Mutating an antibody Fv against a Planctomycetia thioredoxin

Target thioredoxin: MTRGPGTCPASLPRSASVESVPLSSSPANTQPTEADSGPALVYADDSNFDEVVLQAKGPVLVDFYADWCGPCQQLAPVLERVSQDLTEGRIVKVNVDQNPQLAARYNIQALPTLLVFVDGQVVQKAMGMQSEQEIRSLLQ

Starting Fv: VH: EVQLQQSGPELVKPGASVKISCKASGYTFTDHAMNWVKQSHGKNLEWIGLITTSKGTTRYNQKFKGKATLTVDKSSRTAYMELLSLTSEDSAVYYCARLGSVGSAMAVWGAGTTVTVSS VL: DIQMTQTTSSLSASLGDRVTISCRASQDISDYLHWYQQKPDGTVNLLIFYADELQSGVPSRFSGSGSGTDYSLTISNLEQEDIATYFCQQSLLFPWTFGGGTKLEIK

Predicted structure:
């Protein structure tokens, strides 16, 4: 049973065959943000997650997503809009198909899953489609 | 195993302050944020706020801004809450509670610290 | 703030009974709903998180259900140790808020 409205299972059922359509508009290996404020929206993988999420200053909202997930596709432009005027914090996107170890580490069972990190600690979790107002509240 | 040991009961006068402690054991202190919860009249639970134990960043329920101050001491694996300008309405049991691994659920609770404000 | 309502403040049942405790949110909380048990001595345990996931070490006679604004905790085969007050709590939006509690007694 998927959790929350507008969610996908984090892994596809064994009997379901879904052709992966690469809808990525951003590179999988992002340019890691060093210790400064950096870009407000970045993509993370196993190699840069510690730097861009766990060691980041301010709150970090991490969107665990997959390219085939409709609600994830609907959430993406909302995250882009929020990122454009963030005064504090960062949005990080993690593709669960490309980063299964990160998805397992945080027990991601439904997509999208939003985790809020502060000082490297998960302090809040939201699942499924979120409104722009809800996303801004998670970052406060 | 995982335990949160809270300081003992406090009897304080109106207008004073009190600082209560929550010592953690059985896990890596800096991996999990600490919450504080107020229970009034043995019934009503109110979330006061949370503090990250790695760097001490706080988030407060607006109702408790100016009333409660959350801090941590990593070397002693202890979280603290200071209550300021006490009134009789601050008489309650105060719990510390640690987030679980997935966040947002308070998986481990202390036994509570009773604060009694009396003239 | 999201209000959490437990309309039943106390409930009496017999050993072996199936008991259901209800919780309603003032808005859709998308299964960000947790259940806690507070024993008479004040000890608080997490029972259920995210509406229906059982916390490790909690007996399987406890289960959670519901969605949207309406959630329930069910205790099947009630035992003496289940005498407690049960609270729901939402974690969708800060500030996190609790229901008023439902005290369960064995008659």
């Amino acid at each position: 049973m998927t959790r929350g409205p507008g969610t996908c299972p984090a892994s596809l059922p064994r009997s379901a065959s879904v052709e992966s359509v690469p809808l990525s508009s951003s590179p999988a290996n992002t340019q890691p943000t060093e210790a400064d404020s950096g870009p407000a929206l970045v993509y993370a993988d196993d190699s840069n997650f510690d730097e861009v999420v766990l060691q980041a200053k301010g709150p970090v909202l991490v969107d665990f997503y997959a390219d085939w997930c409709g609600p994830c596709q609907q959430l993406a432009p909302v995250l882009e809009r929020v990122s454009q005027d963030l005064t504090e914090g960062r949005i990080v996107k993690v593709n669960v198909d490309q980063n299964p170890q990160l998805a397992a580490r945080y027990n991601i069972q439904a997509l999208p899953t939003l985790l809020v990190f502060v000082d490297g600690q998960v302090v809040q979790k939201a699942m499924g489609m979120q409104s722009e107002q809800e996303i801004r509240s998670l970052l406060q | 195993e995982v335990q949160l040991q809270q300081s003992g009961p406090e009897l304080v006068k109106p207008g004073a302050s009190v600082k209560i402690s929550c010592k953690a054991s059985g896990y890596t202190f800096t991996d999990h944020a600490m919450n504080w919860v107020k229970q009034s009249h043995g019934k009503n639970l109110e979330w006061i706020g949370l503090i990250t134990t790695s760097k001490g960043t706080t988030r407060y329920n607006q109702k408790f801004k100016g009333k409660a101050t959350l801090t941590v001491d990593k070397s002693s694996r202890t979280a603290y809450m200071e209550l300021l300008s006490l009134t009789s309405e601050d008489s309650a049991v105060y719990y510390c509670a640690r987030l679980g691994s997935v966040g947002s659920a308070m998986a481990v609770w202390g036994a509570g610290t009773t604060v009694t404000v009396s003239s | 703030d999201i209000q959490m309502t437990q309309t039943t403040s106390s409930l009496s049942a017999s050993l072996g009974d199936r008991v259901t405790i209800s919780c309603r949110a003032s808005q859709d909380i998308s299964d960000y709903l947790h259940w806690y048990q507070q024993k008479p001595d004040g000890t608080v345990n997490l029972l259920i998180f995210y509406a229906d996931e059982l916390q490790s070490g909690v007996p399987s006679r406890f289960s959670g259900s519901g969605s949207g604004t309406d959630y329930s905790l069910t205790i099947s085969n009630l035992e003496q140790e289940d005498i407690a007050t049960y609270f729901c709590q939402q974690s969708l939006l800060f500030p996190w808020t609790f229901g008023g509690g439902t005290k369960l007694e064995i008659k």

The site centers on the target's Q121–M127 strand and the adjoining V118 and D119, flanked by the C-terminal helix and by R3 near the N-terminus. Initially the heavy chain covers V118 through V123, while the light chain takes Q124 through M127 and R3.

Antibody residues are labeled heavy or light and numbered sequentially along each chain; unlabeled residues are the target's. All structures and binding effects here are computed predictions, not measurements. Each mutant is built on and compared with the incumbent, the best design so far.

1. Heavy S54→N and light F94→D. The CDR-H2 serine hydrogen-bonds to the D119 backbone, and the CDR-L3 phenylalanine rests against Q124. The pair gives a predicted gain and becomes the incumbent. Heavy N54 keeps the backbone bond and also touches and hydrogen-bonds to Q121, while light D94 only grazes S137. Heavy T57 loses its backbone bond to D119. Pairing amides with Q121 is a plausible benefit, but neither mutation is tested alone.

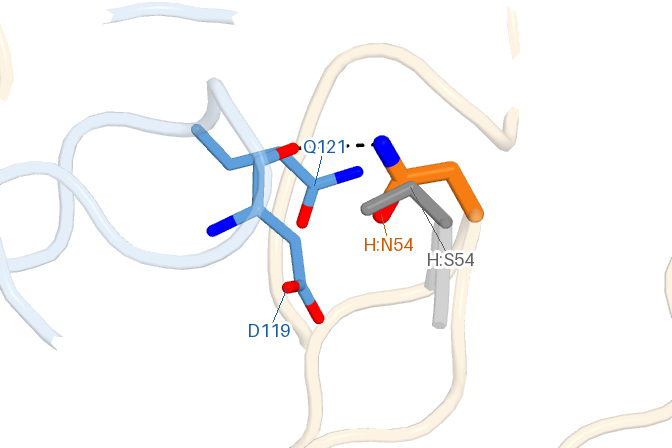
Heavy S54→N beside D119 and Q121, with the old side chain gray, the new one orange and target residues blue. Each close-up shows one of several predicted models, with close polar atoms joined by dashes; the text follows the consensus of the predictions, so the two can differ.

2. Heavy V102→M and light L92→F. The CDR-H3 valine sits against N107; the CDR-L3 leucine only brushes Q124, Q130 and E134. Predicted affinity is lower, so both are dropped. The methionine makes only glancing contacts, the phenylalanine lies against Q130 and E134, and light Y50 loses M127. Greasy bulk may suit these polar neighbors poorly, though either mutation could be responsible.

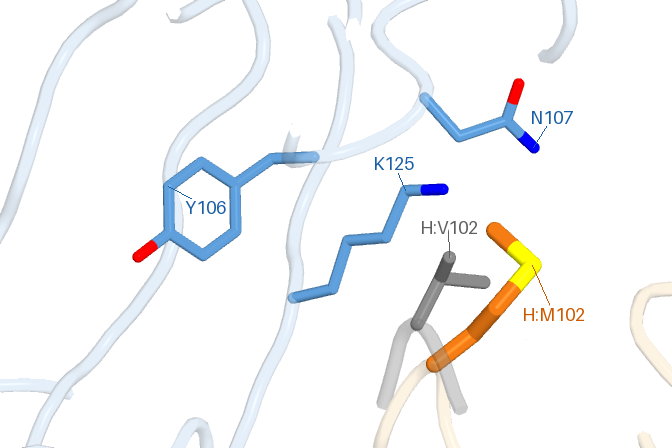
Heavy V102→M with Y106, N107 and K125.

3. Light Y32→Q. This CDR-L1 tyrosine covers A126 and M127, hydrogen-bonding to the M127 backbone and to Q130. The result is a large predicted gain and a new incumbent. Glutamine retains the A126 contact and the M127 backbone bond. Meanwhile light Y50 gains a bond to the K125 backbone, light D31 gains one to the G4 backbone, and light L92 settles against E134. The slimmer, flexible side chain probably lets its neighbors seat better while still satisfying the strand.

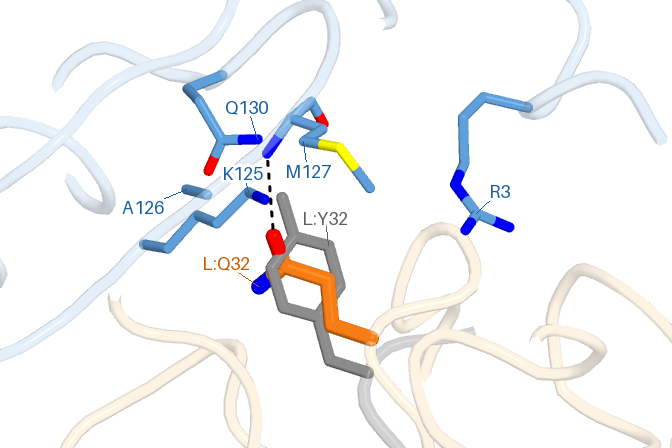
Light Y32→Q with R3, K125, A126, M127 and Q130.

4. Light D31→N. The CDR-L1 aspartate hydrogen-bonds to the G4 backbone. Predicted affinity is essentially unchanged, and the incumbent stays. Asparagine merely touches G4, while R3 loses its contact with light Y50 and its salt bridge with light D52. These particular links to the target's N-terminus seem to be worth little.

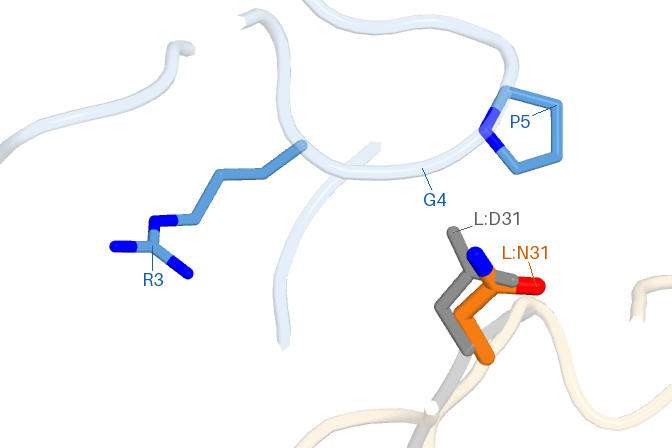
Light D31→N near R3, G4 and P5.

5. Heavy D31→N. This aspartate, in CDR-H1, hardly reaches Q121. The swap is expected to hurt and is not kept. Asparagine is just as marginal a contact, and light Y50 loses R3, as it does harmlessly in the previous mutant. The contacts don't explain the loss, though the missing charge might matter.

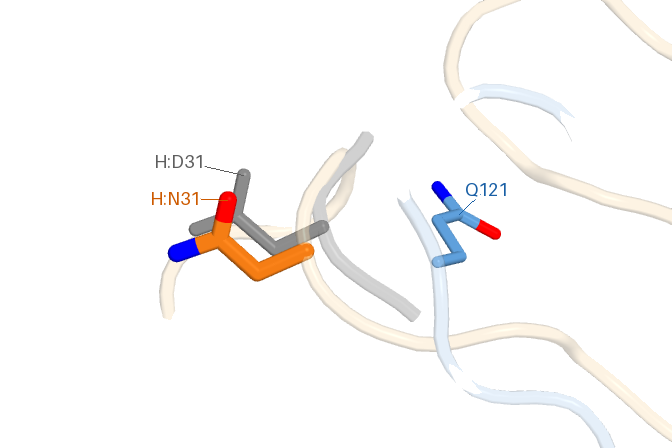
Heavy D31→N near Q121.

6. Heavy T57→S. The CDR-H2 threonine leans on V118 and hydrogen-bonds to D119. The mutant is about level by the score, so threonine remains. Serine keeps the D119 bond but gives up V118, suggesting that the methyl group is dispensable when the hydroxyl is preserved.

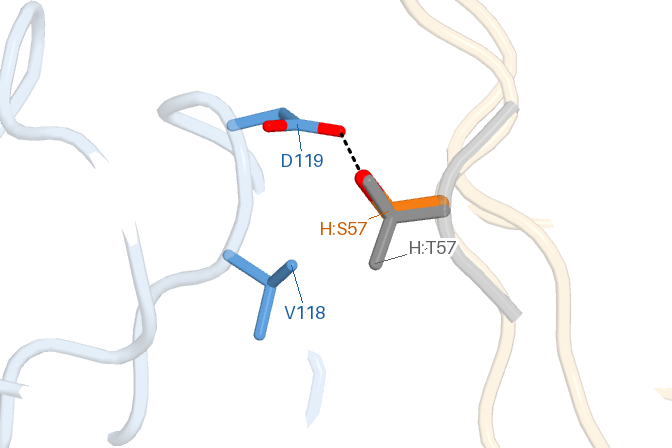
Heavy T57→S with V118 and D119.

7. Light Y50→L. The CDR-L2 tyrosine lies against R3, K125 and M127, with hydrogen bonds to R3 and the K125 backbone. This is a predicted loss, and the incumbent holds. Leucine retains only the K125 contact. Light S30 gains a bond to E134, but light D28 comes near that same negative charge, and the heavy chain loses contacts with V123, L138 and N107. Leucine likely cannot span K125 and M127 as a flat ring does.

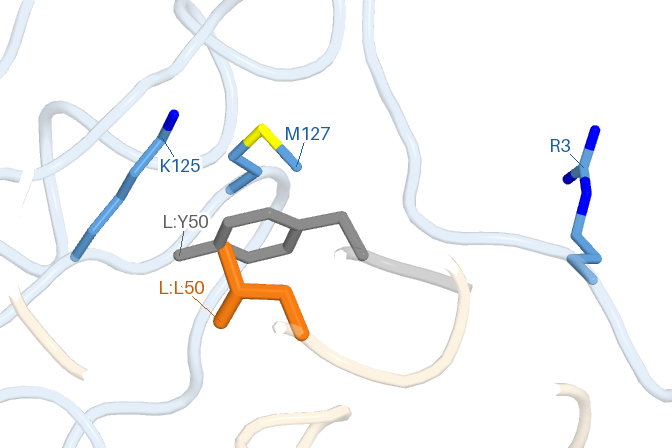
Light Y50→L with R3, K125 and M127.

8. Light D31→N and light Y50→V. The aspartate bonds to the G4 backbone, and the tyrosine reaches R3, K125 and M127. Predicted affinity is much lower; neither is retained. Light N31 has no persistent contact, and valine touches only M127. Heavy R59, light L93 and light W96 also lose contacts. Since light D31→N alone is neutral, the short valine is the likelier cause, although the combination could contribute.

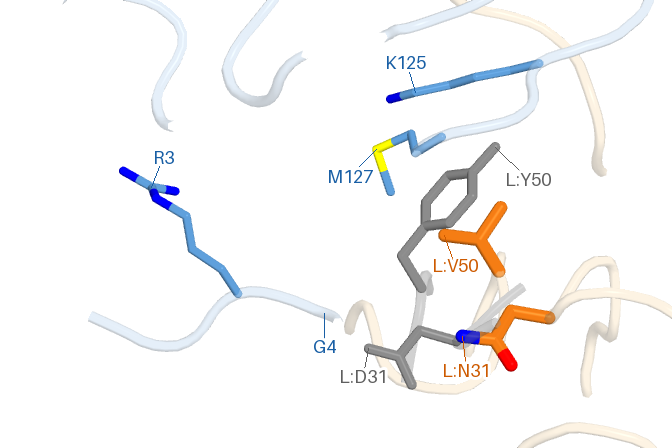
Light Y50→V and light D31→N with R3, G4, K125 and M127.

9. Heavy R59→Y. The arginine, in CDR-H2, hydrogen-bonds to the L138 backbone at the end of the target's helix. The mutation is expected to reduce affinity sharply and is discarded. Tyrosine lies against V118 instead, and heavy N54 loses its Q121 bond. New bonds form to Q124 and K125, evidently without compensating. A helix end exposes carbonyl oxygens, which probably suit a long, positive donor much better than a ring.

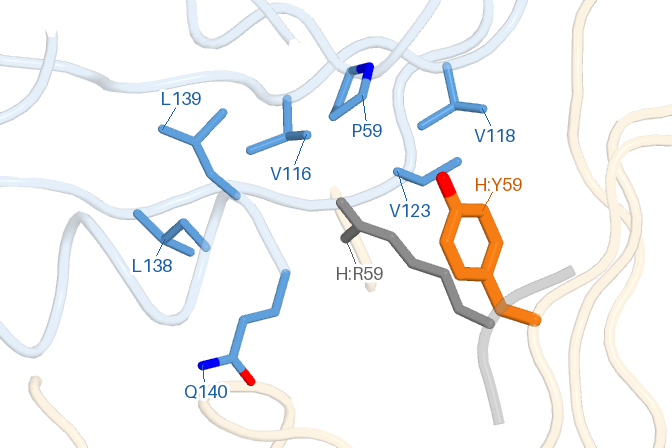
Heavy R59→Y among V116, V118, V123, L138 and Q140.

10. Heavy T30→P and heavy G56→I. The CDR-H1 threonine bonds to Q121 through its backbone, and the CDR-H2 glycine skims D119. The mutant is far inferior by the score and is set aside. No reliable bound arrangement emerges, so its contacts cannot be interpreted. Proline restricts the backbone and isoleucine tolerates fewer conformations than glycine, so either could distort its loop.

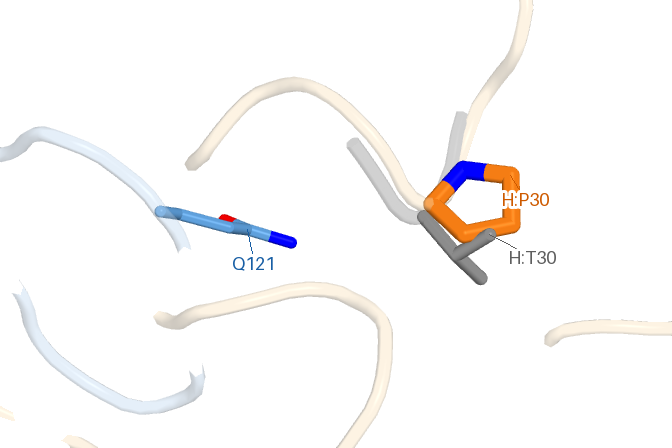
The heavy T30→P position near Q121.

11. Heavy T53→H. This CDR-H2 threonine hydrogen-bonds to Q121 through both backbone and side chain. A large predicted loss follows, leaving the incumbent in place. Histidine keeps both kinds of bond and presses against Q121, and heavy H32 gains a backbone bond there. However, heavy A33 and heavy N54 lose their hold on that glutamine. The ring probably disrupts a close-fitting network around it.

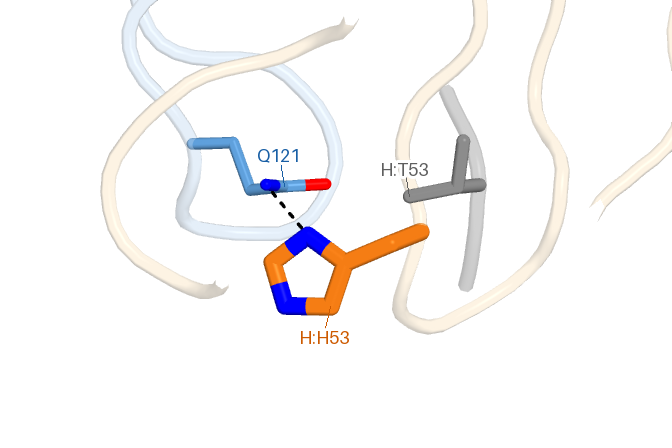
Heavy T53→H beside Q121.

12. Light Y50→F. The tyrosine again starts against R3, K125 and M127, bonded to R3 and the K125 backbone. Predicted affinity hardly moves, and tyrosine is kept. Phenylalanine loses R3 and the hydrogen bonds but still spans K125 and M127. Heavy S104 gains bonds to the strand, and heavy V102 trades Y106 and N107 for K125. Taken with leucine and valine, this suggests the ring matters more than its hydroxyl.

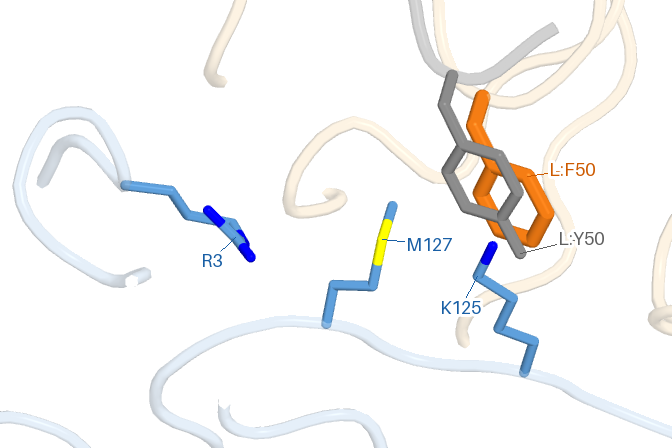
Light Y50→F with R3, K125 and M127.

13. Heavy T53→H and light D94→N. The threonine bonds to Q121, while the aspartate sits at the fringe of S137 and Q140. Together they are expected to hurt badly, and both are dropped. Histidine keeps only its backbone bond, heavy A33 and heavy N54 again lose Q121, and light N94 just brushes Q140. The histidine alone already gives a large predicted loss, so little can be concluded about the asparagine.

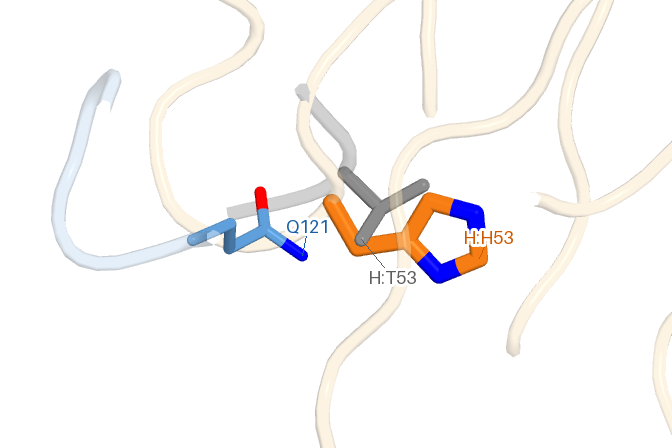
Heavy T53→H, from the double mutant, beside Q121.

14. Heavy D31→Y. The aspartate has only its faint contact with Q121. Predicted affinity is far lower, so the incumbent stands. Tyrosine scarcely touches Q121 either, and light L93 loses E134. Again the contacts offer no clear explanation. Both replacements remove a negative charge, so an electrostatic or loop-shaping role is possible.

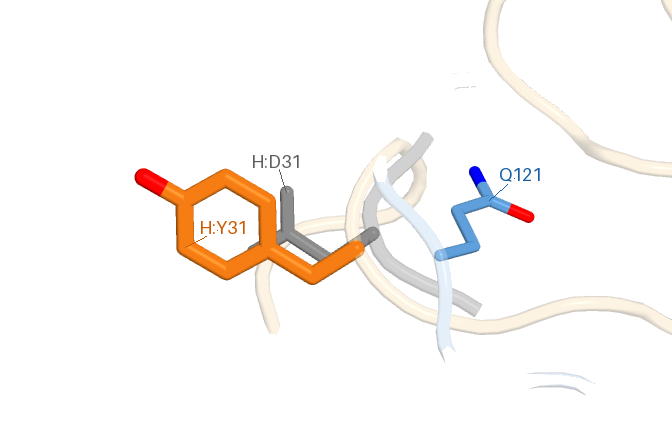
Heavy D31→Y near Q121.

15. Heavy H32→Y. This CDR-H1 histidine is also on the margin of Q121. The mutant is inferior by the score and goes no further. Tyrosine adds no firm contact, and the light chain loses links to R3 and G4 that seem dispensable elsewhere. The cause is unclear.

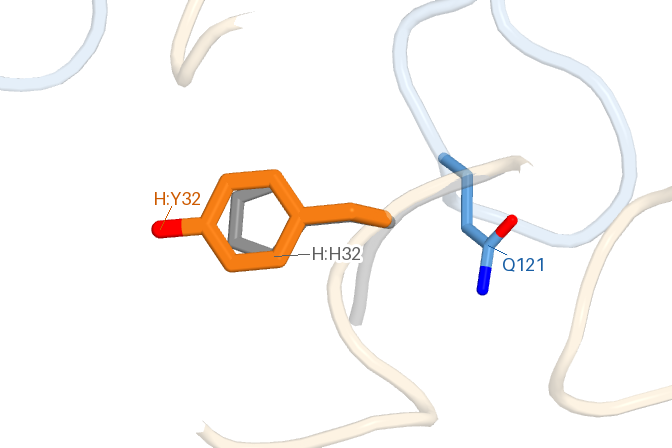
Heavy H32→Y near Q121.

16. Light L92→S. The CDR-L3 leucine rests against E134. The mutation is expected to enhance affinity and is carried forward. Serine stays in contact and adds a hydrogen bond to E134; light S30 also bonds to it, and light L93 reaches Q133. Light D31 and light Y50 release G4 and R3, respectively. A small hydroxyl likely suits the carboxylate better than a hydrocarbon does, consistent with the predicted loss for the pair containing light L92→F.

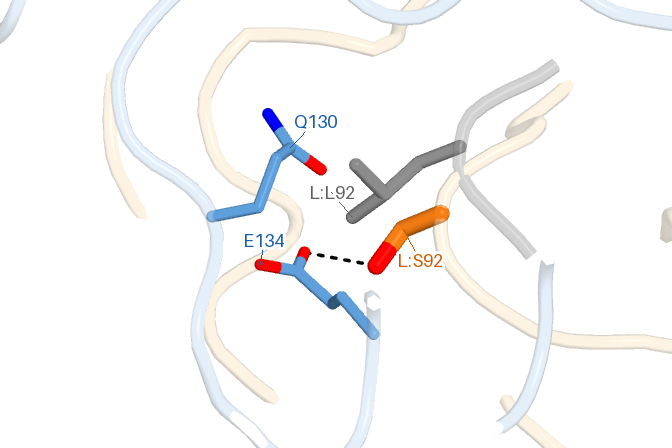
Light L92→S with Q130 and E134.

The best design combines heavy S54→N with light Y32→Q, L92→S and F94→D. Its modeled interface is confident, and its predicted affinity is much higher than the starting Fv's.

Final Fv: VH: EVQLQQSGPELVKPGASVKISCKASGYTFTDHAMNWVKQSHGKNLEWIGLITTNKGTTRYNQKFKGKATLTVDKSSRTAYMELLSLTSEDSAVYYCARLGSVGSAMAVWGAGTTVTVSS VL: DIQMTQTTSSLSASLGDRVTISCRASQDISDQLHWYQQKPDGTVNLLIFYADELQSGVPSRFSGSGSGTDYSLTISNLEQEDIATYFCQQSSLDPWTFGGGTKLEIK

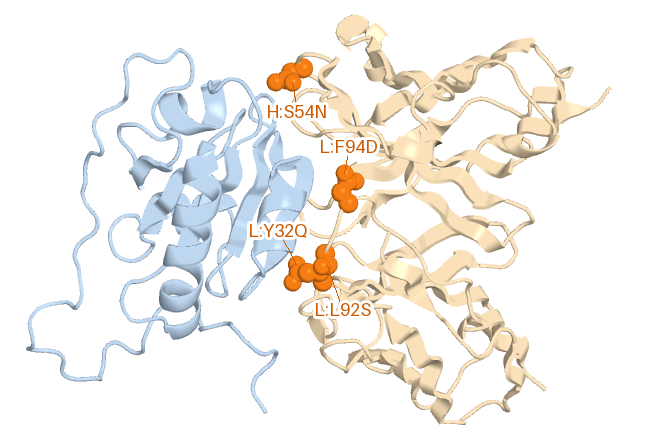
The final complex, with the target pale blue, the binder pale orange and mutated side chains as orange spheres.

For this target, the predictions favor compact polar residues around D119 and Q121: threonine at heavy 52 and 53, asparagine at heavy 54 (tested only in a pair), and threonine or serine at heavy 57. The backbones of heavy T30 and A33 complete the Q121 network, and heavy L50 and L99 cover V123. Farther along the strand, they favor glutamine at light 32 for the M127 backbone and an aromatic ring at light 50 across K125 and M127. At the helix, they favor serine at light 92 for E134 and arginine at heavy 59 for the terminal backbone.

They disfavor histidine at heavy 53, tyrosine at heavy 59, leucine or valine at light 50, and heavy P30 combined with heavy I56. Heavy D31 and H32 look best left alone despite their slight contacts, whereas individual links to R3 and G4 appear expendable.